# Mutating an antibody Fv against a KTSC domain-containing protein

The target is a KTSC domain-containing protein from Chitinophagaceae.

Target sequence: MPSTVIEYISYDAATQVLKVHFLSGAVYAYNDVPENIYEAFKKYKSKGTFLNKYIKDKYDFERIN

Starting Fv, numbered sequentially along each chain: VH: EVQLQQSGTVLARPGTSVKMSCKASGYTFTKYNMHWVKQRPGQGLEWIGSINPYTGRTNYKQKFKGKAKLTAVTSASTAYMEVNSLTNEDSAVYYCTRDDSRSGFDYWGQGTLVTVSA VL: DIQMTQTTSSLSASLGDRVTIGCRASQDILNYLNWYQQKPDGAVRLLIYYADKLQSGVPSRFSGSGSGTHFSLTISNLEQEDIGTYFCHQDILIPYTFGSGTKLEIK

Folding the sequences together gives this model.
Amino acid sequence: MPSTVIEYISYDAATQVLKVHFLSGAVYAYNDVPENIYEAFKKYKSKGTFLNKYIKDKYDFERIN
Amino acid sequence: EVQLQQSGTVLARPGTSVKMSCKASGYTFTKYNMHWVKQRPGQGLEWIGSINPYTGRTNYKQKFKGKAKLTAVTSASTAYMEVNSLTNEDSAVYYCTRDDSRSGFDYWGQGTLVTVSA
Amino acid sequence: DIQMTQTTSSLSASLGDRVTIGCRASQDILNYLNWYQQKPDGAVRLLIYYADKLQSGVPSRFSGSGSGTHFSLTISNLEQEDIGTYFCHQDILIPYTFGSGTKLEIK
Repeated sequence: MPSTVIEYISYDAATQVLKVHFLSGAVYAYNDVPENIYEAFKKYKSKGTFLNKYIKDKYDFERIN
Repeated sequence: EVQLQQSGTVLARPGTSVKMSCKASGYTFTKYNMHWVKQRPGQGLEWIGSINPYTGRTNYKQKFKGKAKLTAVTSASTAYMEVNSLTNEDSAVYYCTRDDSRSGFDYWGQGTLVTVSA
Repeated sequence: DIQMTQTTSSLSASLGDRVTIGCRASQDILNYLNWYQQKPDGAVRLLIYYADKLQSGVPSRFSGSGSGTHFSLTISNLEQEDIGTYFCHQDILIPYTFGSGTKLEIK
């Protein structure tokens, strides 16, 4: 699936925080995401599908803006 | 050389708590998450949860939330697990293991045997 | 939760044999599949990570294959030291889960 909702993602390995930047300007921080999960996310063709399948229901999160 | 040295065998009564330790050496303790794994006699391996020693944040398998508590003391390079309200179901060997977040659980402690009996 | 299935609970083989141990995931885990050996004394070590990558210090007679939902561990030229129980493990989705294990005995 195309990832038209997500603009880009970023990751801080020391804190294990994954940030998801949406085209709307919203930014969500997902806590305790392992680096291998971030690497899988980066490579997956549909960012939206990956987020829903592997991230959204598993990691605590907060909107940071 | 990376080593994870776990505390010794515990004989405990039901309803009490046990706190076991996992002392790390040979690497920068705060750069790798620590995981805990349970193995009941004659059974397989069950993931309990993890701690990021840099942030102190924890993750637990649902059945262990409120049952197990993971902590870390960075100045001592030591991770701890406390298991409360012990029952016979808690009798197991408990392993600590290091998460090399790109290559699985690459180093394991020798295990701590906990036996809960009346 | 992702269920990891190792259908074969035990197997017996001869020195020098080639054996293959299977592992199936209940959903797609990409290549986030690892293999561990537990010796009879309880010691556990990582053999294979990311489906087919050999861990440092592990003999090259161990190899892994597969992706998605079907994986295997192959041990060539079985040696006495290979006695133990072999577990697969997925690390794509918490809670992390292990297969039930395959016990290997040398006759």

All structures and binding outcomes here are computed predictions, not measurements.

Step 1. With heavy Ser101Thr, light Tyr50Glu and light Asp91Asn, predicted binding improves. Heavy Thr101, like the serine, rests against target Glu35 and forms a backbone-to-backbone hydrogen bond with target Asn36. Light Asn91 adds a hydrogen bond from its backbone to Asn36, which the aspartate only grazed, and light Leu30 reaches target Tyr44. Neither residue at light 50 makes a stable contact. The contributions cannot be separated, and all three mutations enter the working design.

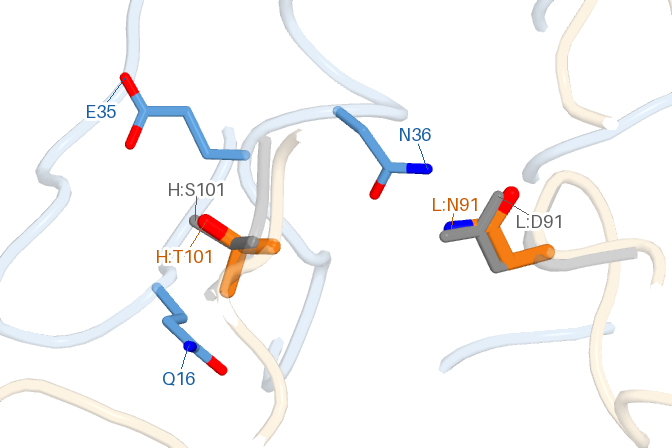
Heavy Ser101Thr and light Asp91Asn with target Gln16, Glu35 and Asn36, showing old side chains in gray, new ones in orange and target residues in blue. Only one of the repeated predictions is pictured each time, with dashes for its possible hydrogen bonds; a bond that most other predictions lack is treated as absent in the text.

Step 2. Engagement of the target by the heavy Arg102Gly, light Ile92Glu and light Leu93Ile variant is predicted to wane. The variant has no reliable pose, so its contacts are unknown. Glycine cannot keep the salt bridge from heavy Arg102 to target Glu39, and glutamate puts a charge where light Ile92 lay against target Ile37 and Tyr54. Either could be costly, as could reshaping light Leu93 beside target Tyr54 and Lys58. The mutations are dropped.

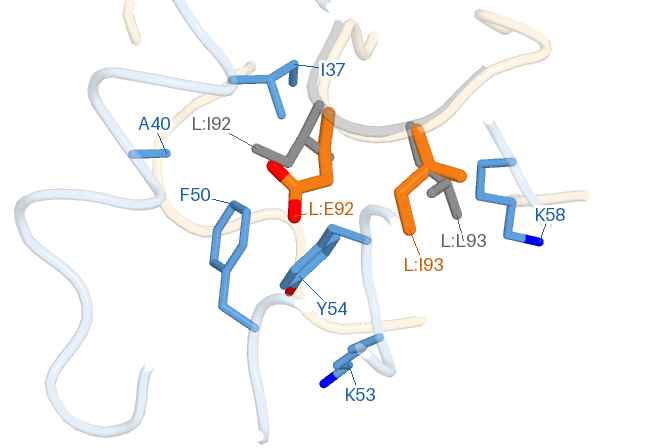
Light Ile92Glu and Leu93Ile, overlaid on the earlier pose, with target Ile37, Tyr54 and Lys58.

Step 3. With heavy Asn59Asp, heavy Arg102Lys and light Ile94Thr installed, the Fv is expected to be an inferior binder. Again its placement is uncertain. Heavy Asn59 lay near target Asp32, which might repel an aspartate. Lysine keeps the charge of heavy Arg102 but may pair less well with target Glu39, and threonine offers less nonpolar surface than light Ile94 did to target Lys58 and Tyr59. The working design stands.

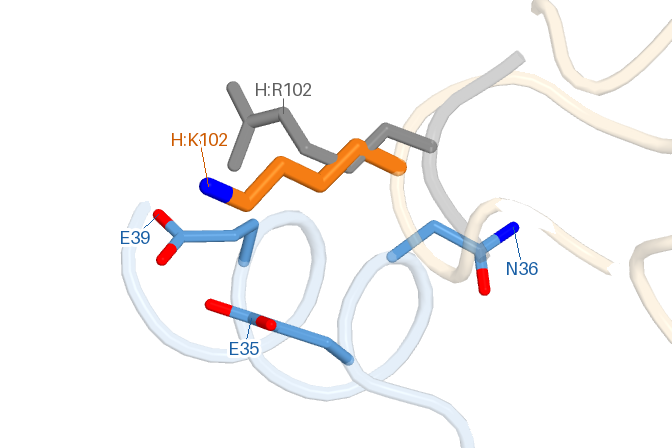
Heavy Arg102Lys with target Glu35, Asn36 and Glu39.

Step 4. With heavy Asp106Val and light Tyr32Met, predicted binding improves greatly. The light-chain tyrosine lay against target Asn36 and Ala40, and methionine also reaches Ile37, perhaps because a flexible side chain fits this helix better than a rigid ring. Heavy 106 has no stable target contact in either form. Light Asn91 loses its hydrogen bond, light Ile92 leaves target Ile37, and light Ile94 leaves target Tyr59, so the contacts do not explain the size of the gain. Both mutations are carried forward.

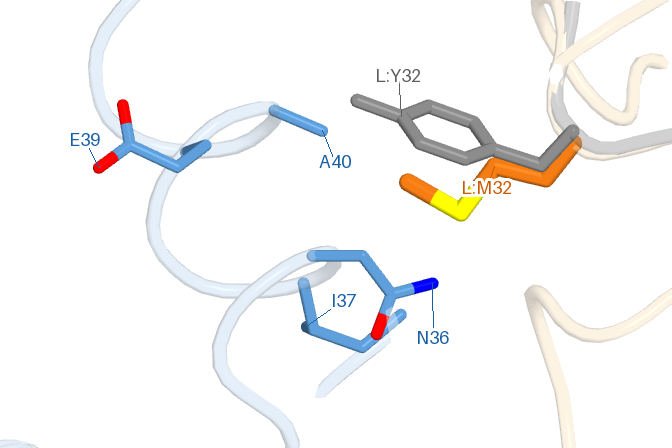
Light Tyr32Met with target Asn36, Ile37, Glu39 and Ala40.

Step 5. Engagement by the heavy Asn33Thr and Asp99Ala variant is predicted to persist essentially unchanged. Heavy Thr33 hydrogen-bonds to target Gln16, which the asparagine only brushes in the working design, while heavy 99 stays clear of the target. The added bond brings no evident net benefit, and neither mutation is taken up.

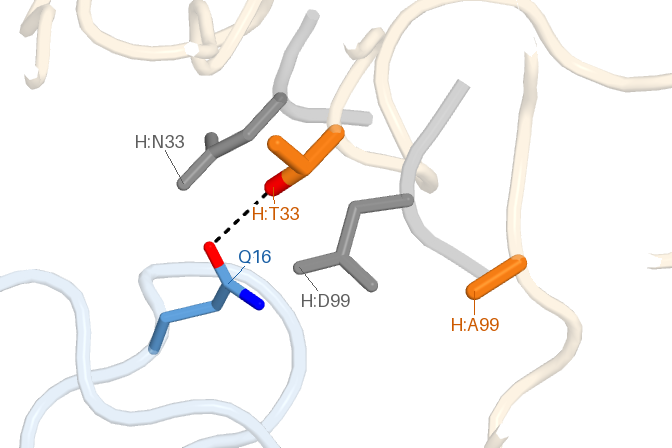
Heavy Asn33Thr and Asp99Ala with target Gln16.

Step 6. With heavy Asp99Ala, heavy Gly104Ala and light Glu50Tyr installed, the Fv is expected to be a superior binder. The restored light Tyr50 lies against target Asn36, where glutamate made no lasting contact. Neither alanine engages the target, though they may shape the heavy CDR3 loop, whose Ser103 now hydrogen-bonds to Asn36. Heavy Asn59 replaces heavy Asn52 as hydrogen-bond partner of target Asp32, heavy Thr55 meets target Thr15, and light Met32 leaves target Ile37. All three mutations join the working design, with the credit undivided.

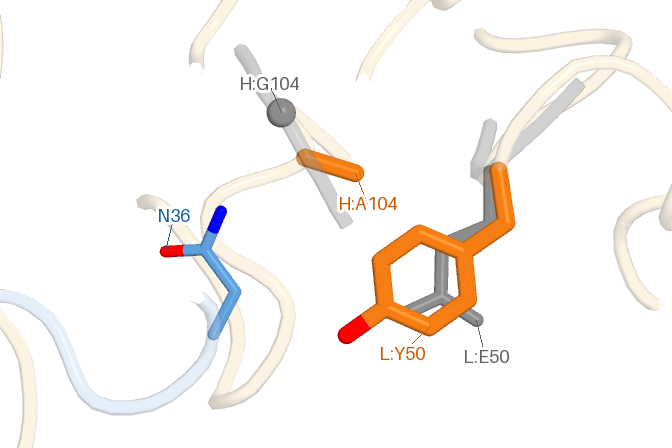
Light Glu50Tyr and heavy Gly104Ala with target Asn36.

Step 7. With light Tyr50Ser and Tyr96Phe, predicted binding weakens sharply. Serine loses the tyrosine's contact with target Asn36, and light Phe96 loses a marginal one with target Pro34. Light Leu30 also leaves target Tyr44 and Tyr54, and heavy Thr55 leaves target Thr15. Heavy Arg102 gains a backbone hydrogen bond to Asn36 and light Met32 regains target Ile37, evidently without compensating. The ring at light 50 may help seat the Fv, although the hydroxyl at light 96 could also matter. Both tyrosines stay.

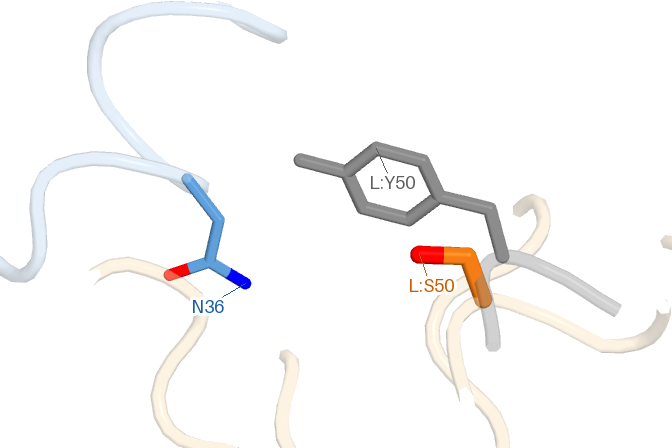
Light Tyr50Ser with target Asn36.

Step 8. Engagement by the heavy Thr101Ser, light Leu30Glu and light Leu93Gln variant is predicted to remain about the same. Heavy Ser101 keeps the threonine's contacts. Light Glu30 gives up target Tyr44 but stays against target Tyr54 and hydrogen-bonds to it, while light Asp28 loses its backbone bond to that residue. Light Gln93 retains target Lys58 but not Tyr54, and heavy Asn52 gains a bond to the backbone of target Ala14. The polar gains may offset the losses. Nothing is carried forward.

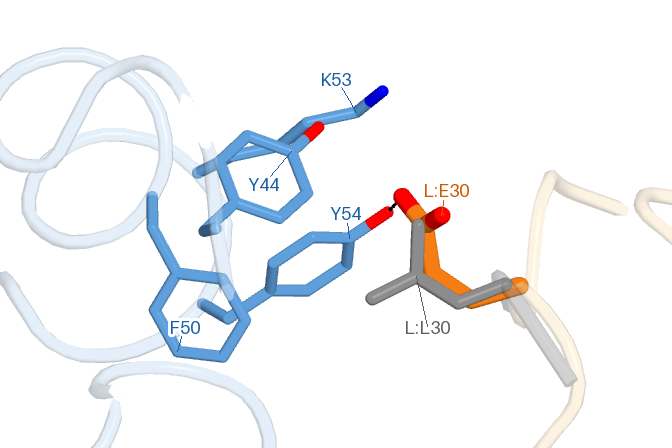
Light Leu30Glu with target Tyr44, Phe50, Lys53 and Tyr54.

Step 9. With heavy Ser103Pro and light Leu30His installed, the Fv is expected to be a far inferior binder. No dependable pose emerges. Proline removes the hydroxyl of heavy Ser103, a residue that bonded to target Asn36, and constrains the loop backbone. Histidine may fit poorly where light Leu30 lay against target Tyr44 and Tyr54. Either could account for the loss, and both are discarded.

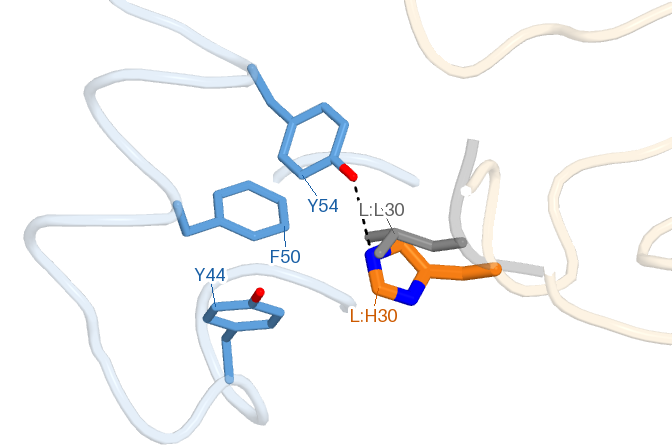
Light Leu30His with target Tyr44, Phe50 and Tyr54.

Step 10. With heavy Asn59Pro, heavy Arg102Tyr and light Leu93Phe, predicted binding weakens. Proline abolishes the contact and hydrogen bond between heavy 59 and target Asp32, a plausible cause. Heavy 102 only skims target Asn36 before and after, and light Phe93 keeps the leucine's partners, target Tyr54 and Lys58. Heavy Asn52 gains a bond to the backbone of target Ala14, but light Asp28 loses its bond to Tyr54 and light Leu30 leaves target Tyr44. The variant is set aside.

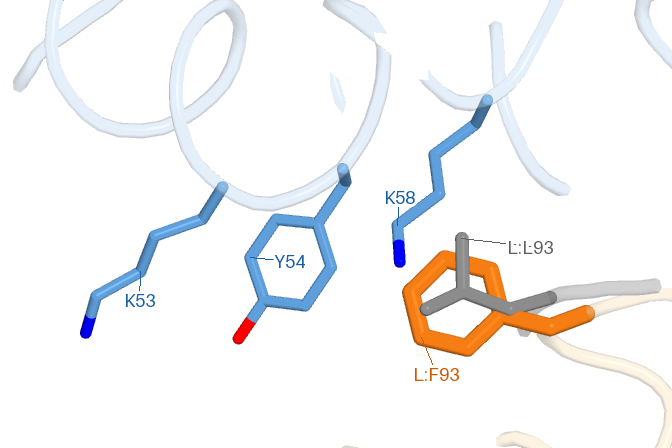
Light Leu93Phe with target Lys53, Tyr54 and Lys58.

Step 11. Engagement by the heavy Asn52Val, heavy Thr55Leu and light Leu30Thr variant is predicted to wane markedly. Valine cannot reproduce the hydrogen bond from heavy Asn52 to target Gln16, and heavy Leu55 loses target Thr15. Neighbouring heavy Tyr54, Arg57 and Asn59 lose interactions with target Ala14, Asn31 and Asp32, respectively, suggesting that the nonpolar replacements unseat heavy CDR2. The shorter light Thr30 keeps target Tyr44 but not Tyr54. Despite a new bond from heavy Thr101 to target Glu35, the mutations are dropped.

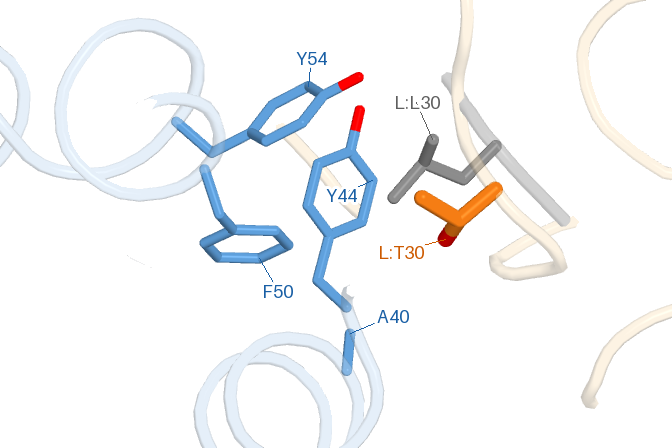
Light Leu30Thr with target Ala40, Tyr44, Phe50 and Tyr54.

Step 12. With heavy Tyr54Phe, Arg57Trp and Ser103Thr installed, the Fv is expected to be an inferior binder. Heavy Phe54 still covers target Ala14 and Thr15. Heavy Trp57 lies against target Asn31, Asp32 and Asp60 but cannot form the arginine's salt bridges to the aspartates, and heavy Thr103 loses the hydrogen bond to target Asn36. These polar losses are the likeliest explanation. The working design is unchanged.

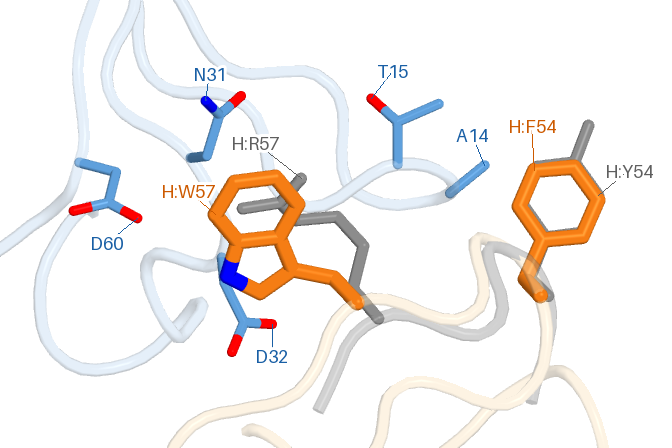
Heavy Arg57Trp and Tyr54Phe with target Ala14, Thr15, Asn31, Asp32 and Asp60.

Step 13. With heavy Tyr54Phe and light Met32Leu, predicted binding weakens. Methionine sat against target Asn36, whereas the branched leucine only grazes Asn36, Ile37 and Ala40. Heavy Phe54 here loses target Ala14 and Thr15, heavy Thr55 also leaves Thr15, and heavy Asn59 loses its bond to target Asp32. Since phenylalanine held its contacts in step 12, a poor leucine fit may be shifting the Fv. Neither mutation is kept.

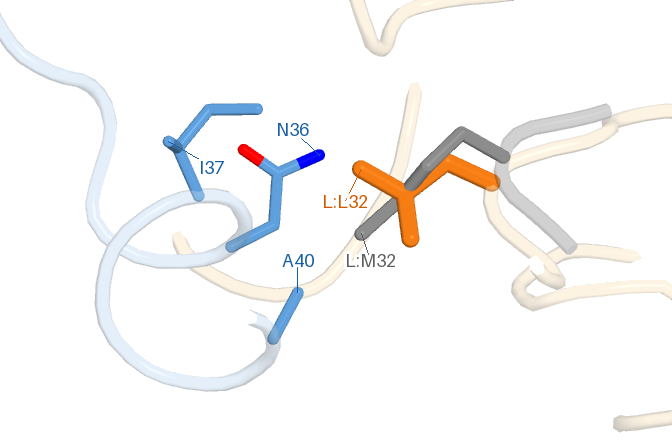
Light Met32Leu with target Asn36, Ile37 and Ala40.

Step 14. Engagement by the heavy Tyr54Phe and Thr101Ser variant is predicted to persist largely unchanged. Heavy Phe54 keeps target Ala14, though not Thr15, and heavy Ser101 preserves the contact with target Glu35 and the backbone bond with Asn36. The tyrosine hydroxyl and threonine methyl thus appear dispensable, which points to the other mutations in steps 12 and 13. The working design stands.

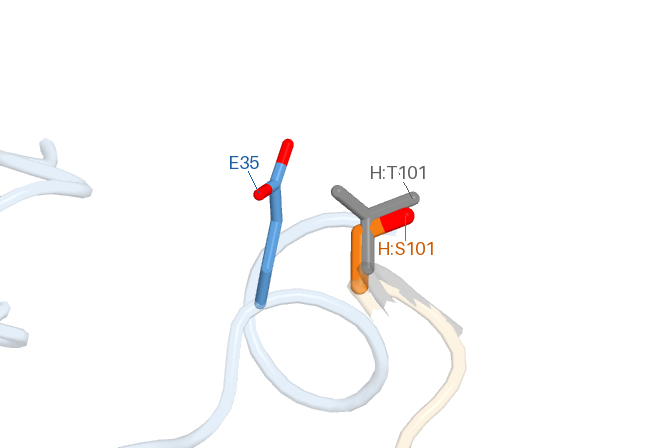
Heavy Thr101Ser with target Glu35.

Step 15. With heavy Arg57Lys, light Asp28Ser and light Leu93Ile installed, the Fv is expected to be an inferior binder. Light Ser28 keeps the backbone bond to target Tyr54, and light Ile93 still meets target Tyr54 and Lys58. Heavy Lys57 touches only target Asp32 and forms no salt bridge, and heavy Asn59 loses its bond to that aspartate. Charge alone seems insufficient, perhaps because arginine's broad guanidinium group is needed to span target Asp32 and Asp60. The mutations are discarded.

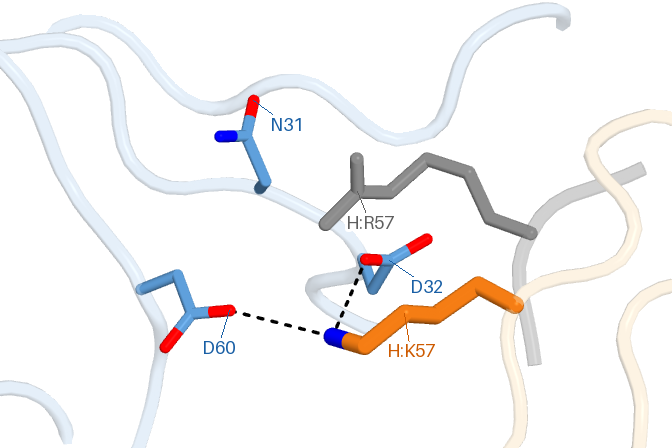
Heavy Arg57Lys with target Asn31, Asp32 and Asp60.

Step 16. With heavy Thr101Ile, light Ile92Leu and light Leu93Gly, predicted binding weakens sharply. Heavy Ile101 loses the backbone bond to target Asn36 and only brushes Glu35, perhaps because it is too bulky. Light Leu92 keeps target Tyr54, but light Gly93 gives up both Tyr54 and Lys58. Hydrogen bonds from heavy Asn52 to target Gln16 and from light Asp28 to Tyr54 also disappear, and light Leu30 leaves target Tyr44, although light Met32 regains target Ile37. Nothing is retained.

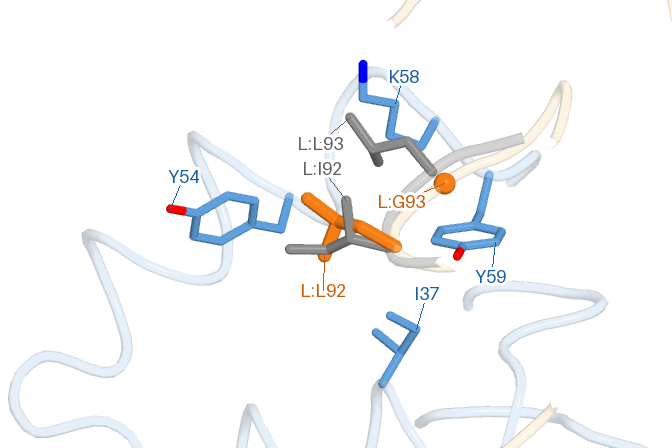
Light Ile92Leu and Leu93Gly with target Ile37, Tyr54, Lys58 and Tyr59.

Step 17. Engagement by the heavy Thr101Asp, heavy Ser103Leu and light Leu30Ile variant is predicted to wane. Heavy Asp101 keeps the backbone bond to target Asn36 but places a negative charge beside target Glu35. Heavy Leu103 trades the serine's hydrogen bond for nonpolar contact with target Pro34 and Asn36. Light Ile30 adds target Phe50 to the leucine's partners, while heavy Thr55 loses target Thr15 and heavy Asn59 its bond to target Asp32. Repulsion and lost hydrogen bonds probably outweigh the added contact, and the variant is dropped.

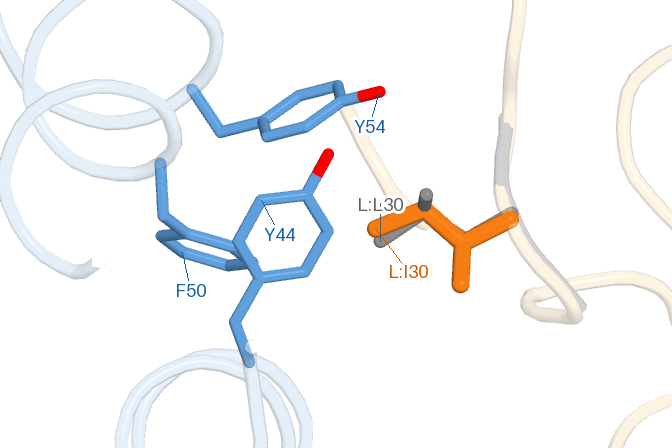
Light Leu30Ile with target Tyr44, Phe50 and Tyr54.

The best design overall is the working design from step 6. It carries heavy Asp99Ala, Ser101Thr, Gly104Ala and Asp106Val with light Tyr32Met and Asp91Asn. It is predicted to bind far better than the starting Fv, and its interface is modelled with confidence.

Final sequence: VH: EVQLQQSGTVLARPGTSVKMSCKASGYTFTKYNMHWVKQRPGQGLEWIGSINPYTGRTNYKQKFKGKAKLTAVTSASTAYMEVNSLTNEDSAVYYCTRADTRSAFVYWGQGTLVTVSA VL: DIQMTQTTSSLSASLGDRVTIGCRASQDILNMLNWYQQKPDGAVRLLIYYADKLQSGVPSRFSGSGSGTHFSLTISNLEQEDIGTYFCHQNILIPYTFGSGTKLEIK

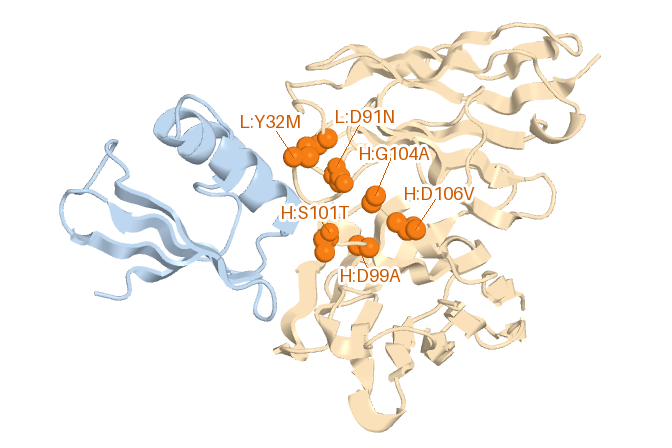
The final complex, with the target in pale blue, the Fv in pale orange and side chains that differ from the start as orange spheres.

The predictions favor a binder that surrounds target Asn36. A small, uncharged serine or threonine at heavy 101 and the backbone of light Asn91 accompany hydrogen bonding to it, as does heavy Ser103, while light Met32 and Tyr50 lie against it. Alanine at heavy 99 and 104 and valine at heavy 106 come with the predicted gains, but their individual roles are unresolved.

Heavy CDR2 is best kept mostly polar, with Arg57 for target Asp32 and Asp60, Asn59 for Asp32, and Asn52 joining heavy Asn33 at target Gln16. Heavy Thr55 and an aromatic ring at heavy 54 cover target Ala14 and Thr15. Around target Tyr44, Tyr54 and Lys58, the predictions favor the aliphatic light Leu30, Ile92 and Leu93, although glutamate at 30 with glutamine at 93 is tolerated.

On evidence from combined mutations, the changes to avoid are replacing heavy Arg57, putting an acidic or bulky residue at heavy 101, and removing the hydrogen-bonding groups at heavy 52, 59 or 103. Leucine at light 32, serine at light 50 and glycine at light 93 also appear only in variants predicted to bind more weakly.